The surface covered by this binder lay on an amino-acid N-acetyltransferase from Sphingomonadales. It consisted largely of loops, with neighbouring strands and helices, and it offered both nonpolar side chains and backbone groups available for hydrogen bonding.

Target sequence: MIASLLNAESLSDLTAELAAAGLPTSDLAEPDRRFFRFEDVAGIIGYGGIEGDGPDRLLRSLVVKPERRGAGLGAAILGAIEQAATDNGVAALYLLTTTAEPFFRRHGYKTAERANAPAAIARSAEFRTLCLASAALLSKRIA

The starting design was a helical minibinder of 77 residues: SEELKKELEKLQYFQQAQFNLPLLPDEFDNEEIKKLFDDFLKELKEIEKIEDEDEKLKKKIELYKKFFKEFEEILNN

Modelled complex:
């Protein structure tokens, strides 16, 4: 599996894929975002991103292309974006989830207290929108 | 209107938290959830064809709320 960092010119493909999946697209061009395209021998699998500029980053915008769903590629994408994040100097990944907590826990993620969230995570629009909501905050130390 | 855009944005972040990885079929090997999500995407595509921006935003908001309610019902069964 190959992870490729998207540049500003490639964001249109990501935007279209996220929009088609009903996911947020309004902030993709803002600073402190890095988005990756994931590919295997059969072609593009999907996309994922990290938000922030320090050792703690928010994992976000994961999407699998419709024609690649159902093939068990989620664990592989998660592993690939964790490696890409490590290569980009990330020490810990954070995420918000309502329904996928068991999946992330099987991959080494643990509950993080919202009150103790790093500033980079607490400033994010996703965290602030979902603050005190039903979503769990999870984290994994990757370096 | 800006109020409608902000409400839709909140629902989209909630969707992201529900489906950041639920688009990964091994984690949702549930035919009811797959069907529900497929129908949501089909309806969303039809709503994008609406020319009046405020009507489009209102219809999207209704669609997201319907989806979250039905999804929760499946999980509680």
């Amino acid at each position: 599996m190959i992870a490729s960092l998207l540049n500003a010119e490639s964001l249109s493909d990501l935007t279209a894929e996220l929009a088609a999946a009903g996911l947020p697209t309004s902030d993709l061009a803002e600073p402190d975002r890095r988005f990756f395209r994931f590919e295997d021998v059969a072609g593009i699998i999907g996309y994922g991103g990290i938000e922030g500029d320090g050792p703690d980053r928010l994992l976000r915008s994961l999407v699998v292309k419709p024609e690649r769903r159902g093939a068990g590629l989620g664990a592989a994408i998660l592993g690939a974006i964790e490696q890409a994040a490590t290569d980009n100097g990330v020490a810990a990944l954070y995420l918000l989830t309502t329904t996928a907590e068991p999946f992330f826990r099987r991959h080494g993620y643990k509950t993080a207290e919202r009150a103790n969230a790093p500033a980079a995570i607490a400033r994010s629009a996703e965290f602030r929108t979902l603050c005190l909501a039903s979503a769990a905050l999870l984290s994994k130390r990757i370096a | 209107s800006e109020e409608l855009k902000k409400e839709l944005e909140k629902l989209q972040y909630f969707q992201q938290a529900q489906f950041n990885l639920p688009l990964l079929p091994d984690e949702f090997d549930n035919e009811e959830i797959k069907k529900l999500f497929d129908d949501f995407l089909k309806e969303l595509k039809e709503i994008e064809k609406i020319e009046d921006e405020d009507e489009k935003l209102k219809k999207k908001i209704e669609l997201y709320k319907k989806f979250f309610k039905e999804f929760e019902e499946i999980l509680n069964n």

All structures and effects described here were computed predictions, and none was tested by experiment.

The binder's first helix touched target P24, S26, T97 to T99 and the helix around E126. Its second helix met target L62, R69 and F103, while its third and fourth reached target A21 and G22.

The first mutant, Q18M in helix 1, was predicted to leave binding about unchanged. Methionine gave up glutamine's contact with target T98, but the binder's backbone still hydrogen-bonded to target T99, suggesting that the main chain mattered more here. The swap was not kept.

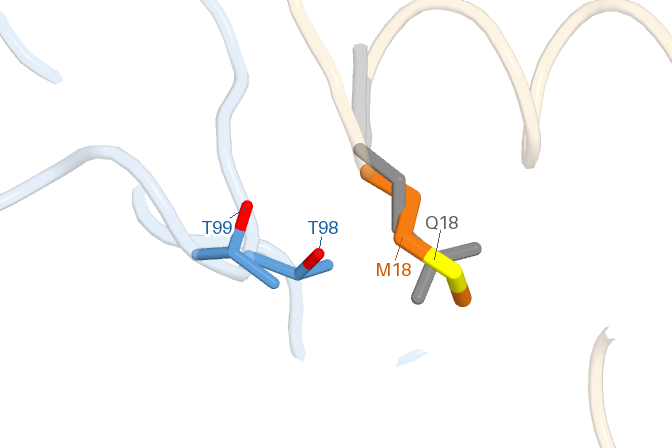
Q18M beside target T98 and T99, with the old side chain gray, the new one orange and target residues blue. Only one of the repeated predictions is pictured each time, with dashes for its possible hydrogen bonds; the description keeps to bonds found in a majority of the models.

F40Y, in helix 3, was computed to be affinity-lowering relative to the starting design. Phenylalanine had only grazed target A21. The mutant could not be placed reliably, so the role of the added hydroxyl remained unclear.

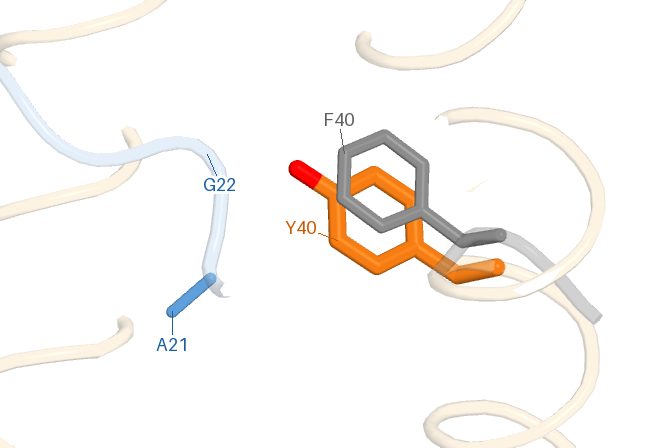
F40Y near target A21 and G22.

A17Y, in helix 1, behaved as a poorer binder in the predictions. Alanine's backbone had hydrogen-bonded to target T97 and T98. Tyrosine reached target L58 and L96 and bonded backbone to backbone with T97, but lost the T98 bond. Fitting the large ring may have displaced the main chain.

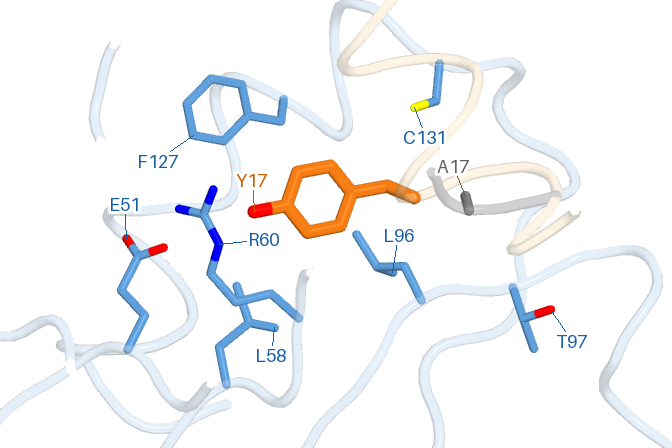
A17Y among target L58, R60, L96 and T97.

Predicted affinity after Q12F, also in helix 1, stood far below that of the starting design. Glutamine had rested against target P24. No dependable pose emerged for the mutant, so its contacts could not explain the loss.

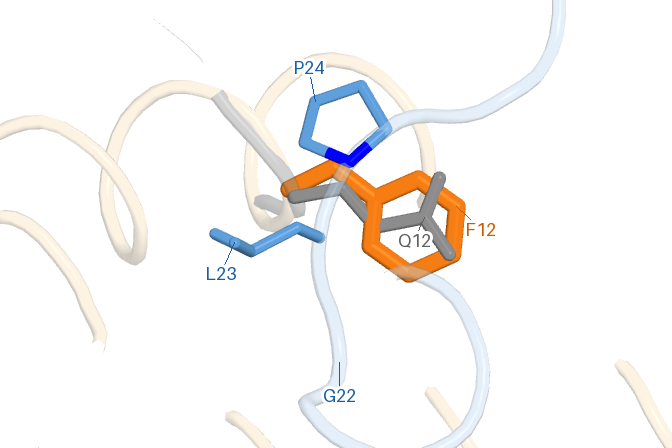
Q12F beside target G22, L23 and P24.

With L24Q introduced in helix 2, modelled affinity held roughly steady. Leucine's faint contacts with target G74 and F103 gave way to equally faint ones with target L62 and R69, while binder N20 gained a hydrogen bond to target T97. There was apparently little packing to lose, and the starting design stayed.

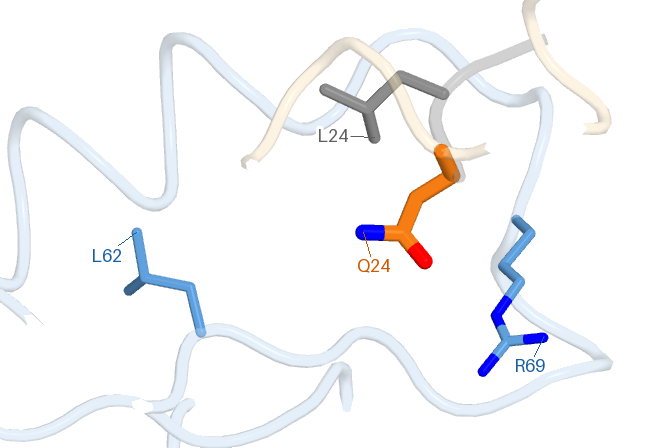
L24Q near target L62 and R69, with the old binder laid onto the new pose.

The P25Y mutant was predicted to bind more readily than the starting design. Proline, in helix 2, had made no lasting contact, whereas tyrosine lay against target R69, plausibly because aromatic rings pair well with arginine's flat, charged end. Binder Q18 also gained backbone hydrogen bonds to target T98 and T99, and binder P22 met target A21. This became the best design so far.

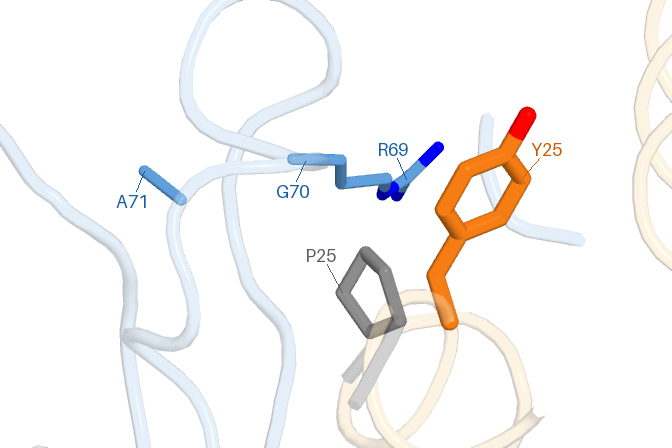
P25Y beside target R69, G70 and A71.

Together, Q12F, Q16N and Q18F were predicted to weaken binding greatly against that design. F12 kept target P24 but exchanged target L23 for D27. N16 merely leaned on target E126, losing glutamine's hydrogen bonds to it and to the target S61 backbone. F18 lost the bonds to target T98 and T99. Helix 1 seemed to have shifted, though no single swap could be blamed.

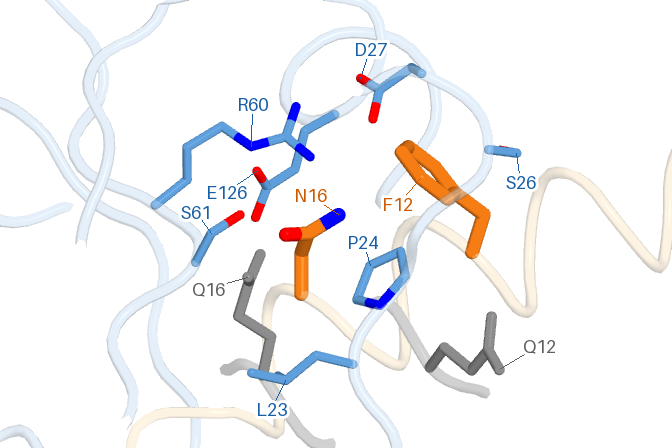
Q16N and Q12F among target P24, D27, S61 and E126.

The combination of E9T, Q18L and Y64E was modelled as affinity-lowering. T9 lost the hydrogen bond to target S26, and E64, in helix 4, lost tyrosine's packing and hydrogen bond at target G22. L18 preserved its position's contacts, so the other swaps were likelier causes, although neither was isolated.

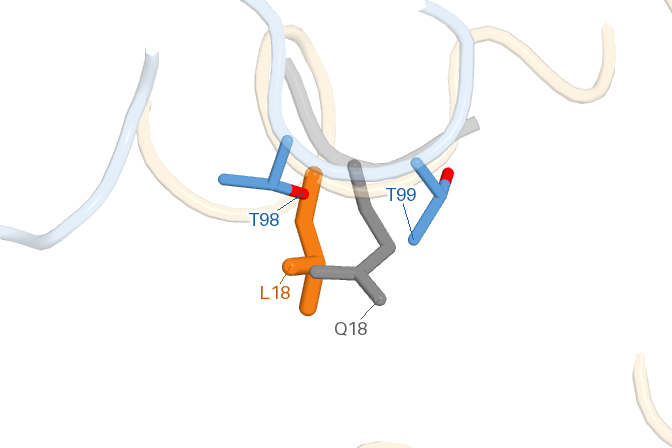
Q18L beside target T98 and T99.

Q15L, in helix 1, emerged from the calculations as an improved binder. Glutamine had only brushed target A21, G22 and L23, while leucine settled against G22 and L23. A nonpolar side chain probably suited this uncharged stretch better. Q15L joined P25Y in the best design so far.

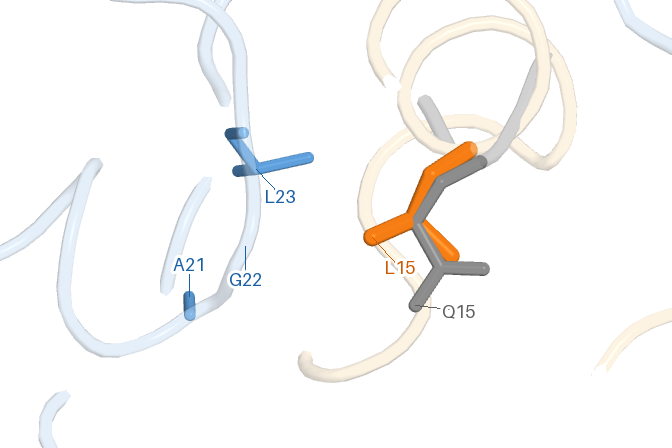
Q15L near target A21, G22 and L23.

Expected affinity after F71G, in helix 4, stood about level with that of the best design so far. Removing the ring ended its contact with target T99, and binder E27 lost its salt bridge to target R106. Either these mattered little, or a new hydrogen bond from the binder A17 backbone to target T98 compensated. F71 stayed.

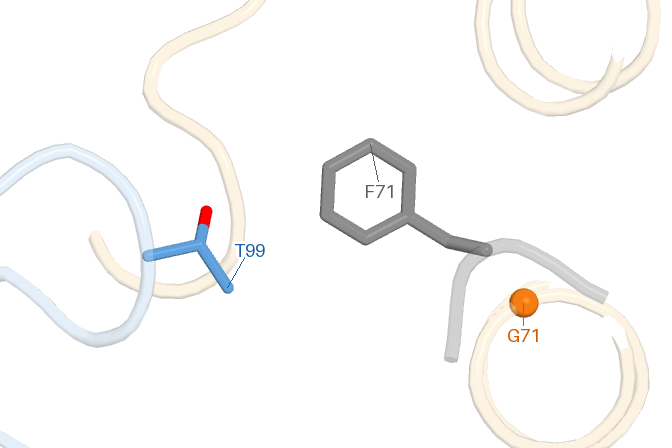
F71G beside target T99.

With F40Y introduced again, now alongside P25Y and Q15L, predicted affinity fell sharply. Tyrosine pressed against target A21 and hydrogen-bonded to its backbone, where phenylalanine had hardly reached. These added contacts did not explain the loss.

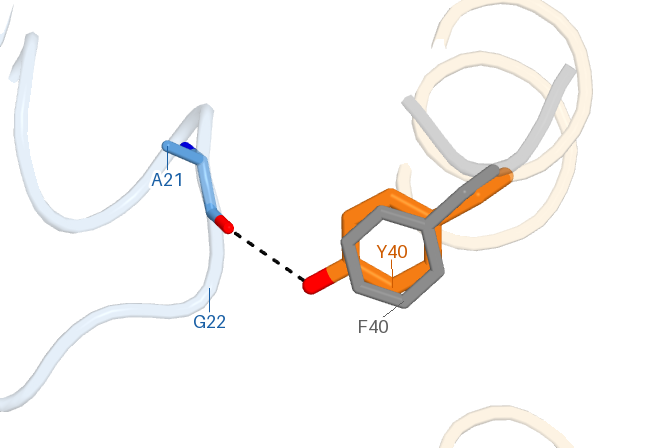
F40Y with target A21 and G22.

The L23P mutant was expected to bind less readily than the best design so far. In helix 2, leucine had nestled against target L62, G74 and F103, whereas proline only skimmed G74. Lost nonpolar packing probably outweighed a new hydrogen bond from binder N20 to the target L96 backbone.

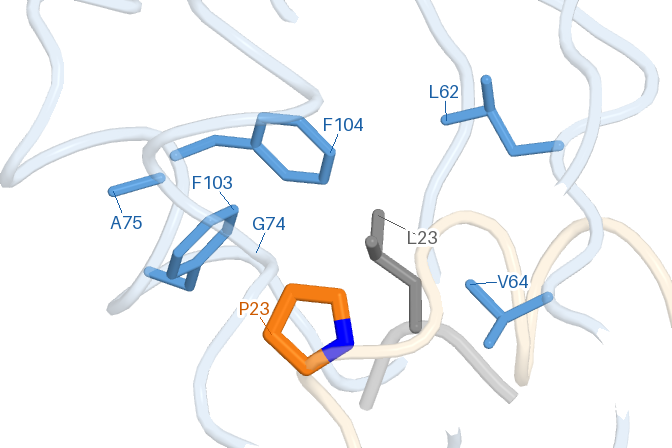
Binder swap L23P among target L62, G74 and F103.

L41Y, in helix 3, was predicted to weaken binding greatly. Both side chains rested on target A21, and the mutant gained contacts elsewhere, so the interface gave no clear reason. The larger ring may have fitted poorly among the binder's own helices.

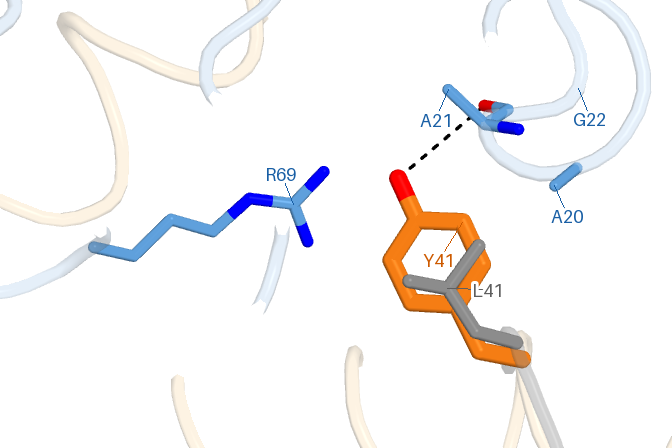
L41Y near target A20, A21 and G22.

Q16N alone was computed to be affinity-lowering. Asparagine touched target L23 and kept the hydrogen bond to target E126, but lost the bonds to target S61 and the packing against target P24 and E126. One methylene shorter, it was probably unable to bridge S61 and E126.

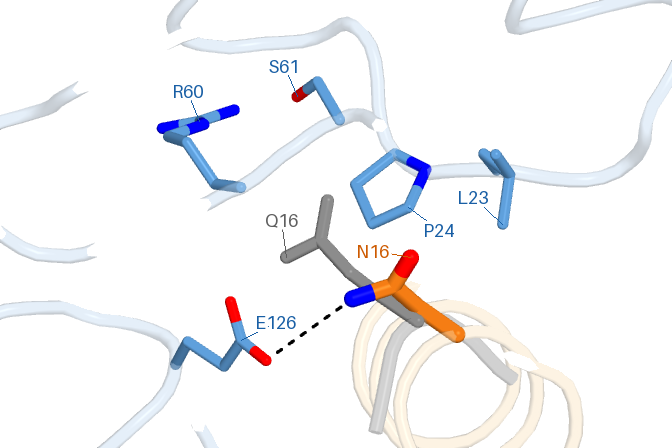
Q16N among target L23, P24, S61 and E126.

The mutant carrying E9D, N20H and F37Y behaved as a stronger binder in the predictions. Each old side chain had made only glancing contact in the best design so far. Now D9 hydrogen-bonded to target S26, and Y37, in helix 3, to the target A21 backbone. H20, in the loop after helix 1, bonded to the target L96 backbone and lay against target T97 and F104, as suits a ring that is both flat and polar. Binder Y13 also gained a hydrogen bond to target D27, though binder L15 drew away from target G22. No swap could be credited alone, and all three were carried forward.

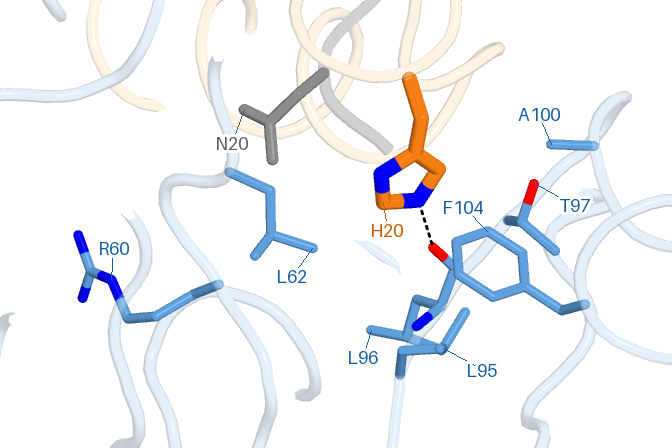
N20H among target L62, L96, T97 and F104.

Modelled affinity after P22K, in helix 2, stood below that of this new design. Proline had fitted against target A21, L23 and V63, with a backbone hydrogen bond to target V64. Lysine instead lay beside target R69, where the positive charges probably repelled each other. Binder Q18 also lost some backbone bonding to target T98 and T99.

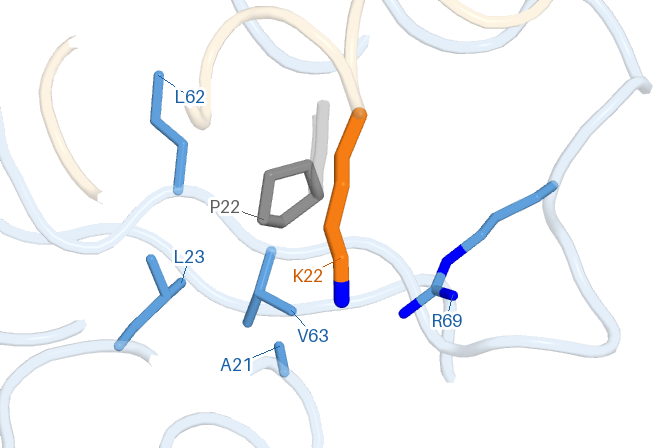
P22K near target A21, L23, V63 and R69.

With Q18F introduced by itself, computed affinity fell. The backbone hydrogen bonds to target T98 and T99 survived, and the ring added packing against target T98, A133 and A135. The contacts left the decline unexplained, and glutamine stayed.

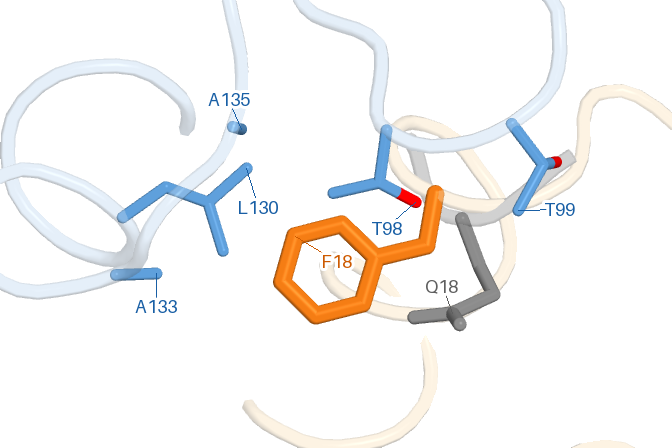
Q18F among target T98, T99, A133 and A135.

The best design overall carried E9D, Q15L, N20H, P25Y and F37Y. It was predicted to bind far better than the start, with a confidently modelled interface.

Final sequence: SEELKKELDKLQYFLQAQFHLPLLYDEFDNEEIKKLYDDFLKELKEIEKIEDEDEKLKKKIELYKKFFKEFEEILNN

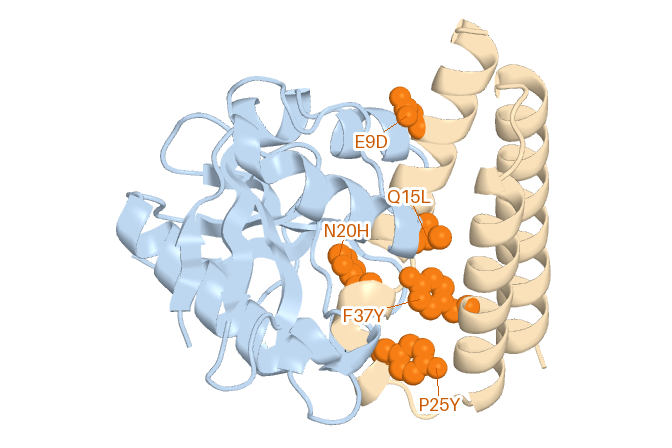
The final complex, with the target pale blue, the binder pale orange and the changed side chains as orange spheres.

Taken together, the predictions favored a binder that hydrogen-bonded to the target's backbone and covered the nonpolar patches nearby. In helix 1, that meant glutamine at 12 against target P24, glutamine at 16 to reach target S61 and E126, and a small residue at 17, with the backbone of 17 and 18 bonded to target T97 to T99. Leucine was favored at 15, although its packing did not persist in the final model. Helix 2 did best with proline at 22, leucine at 23 and tyrosine at 25 against target R69. Binder D9, H20 and Y37 were favored as a set, and Y64 kept its bond to target G22.

The predictions disfavored aromatic swaps at binder positions 12, 17, 18 and 41, tyrosine at 40, a shorter amide at 16, proline at 23 and a positive charge at 22, near target R69. Added contacts alone did not guarantee better predicted binding.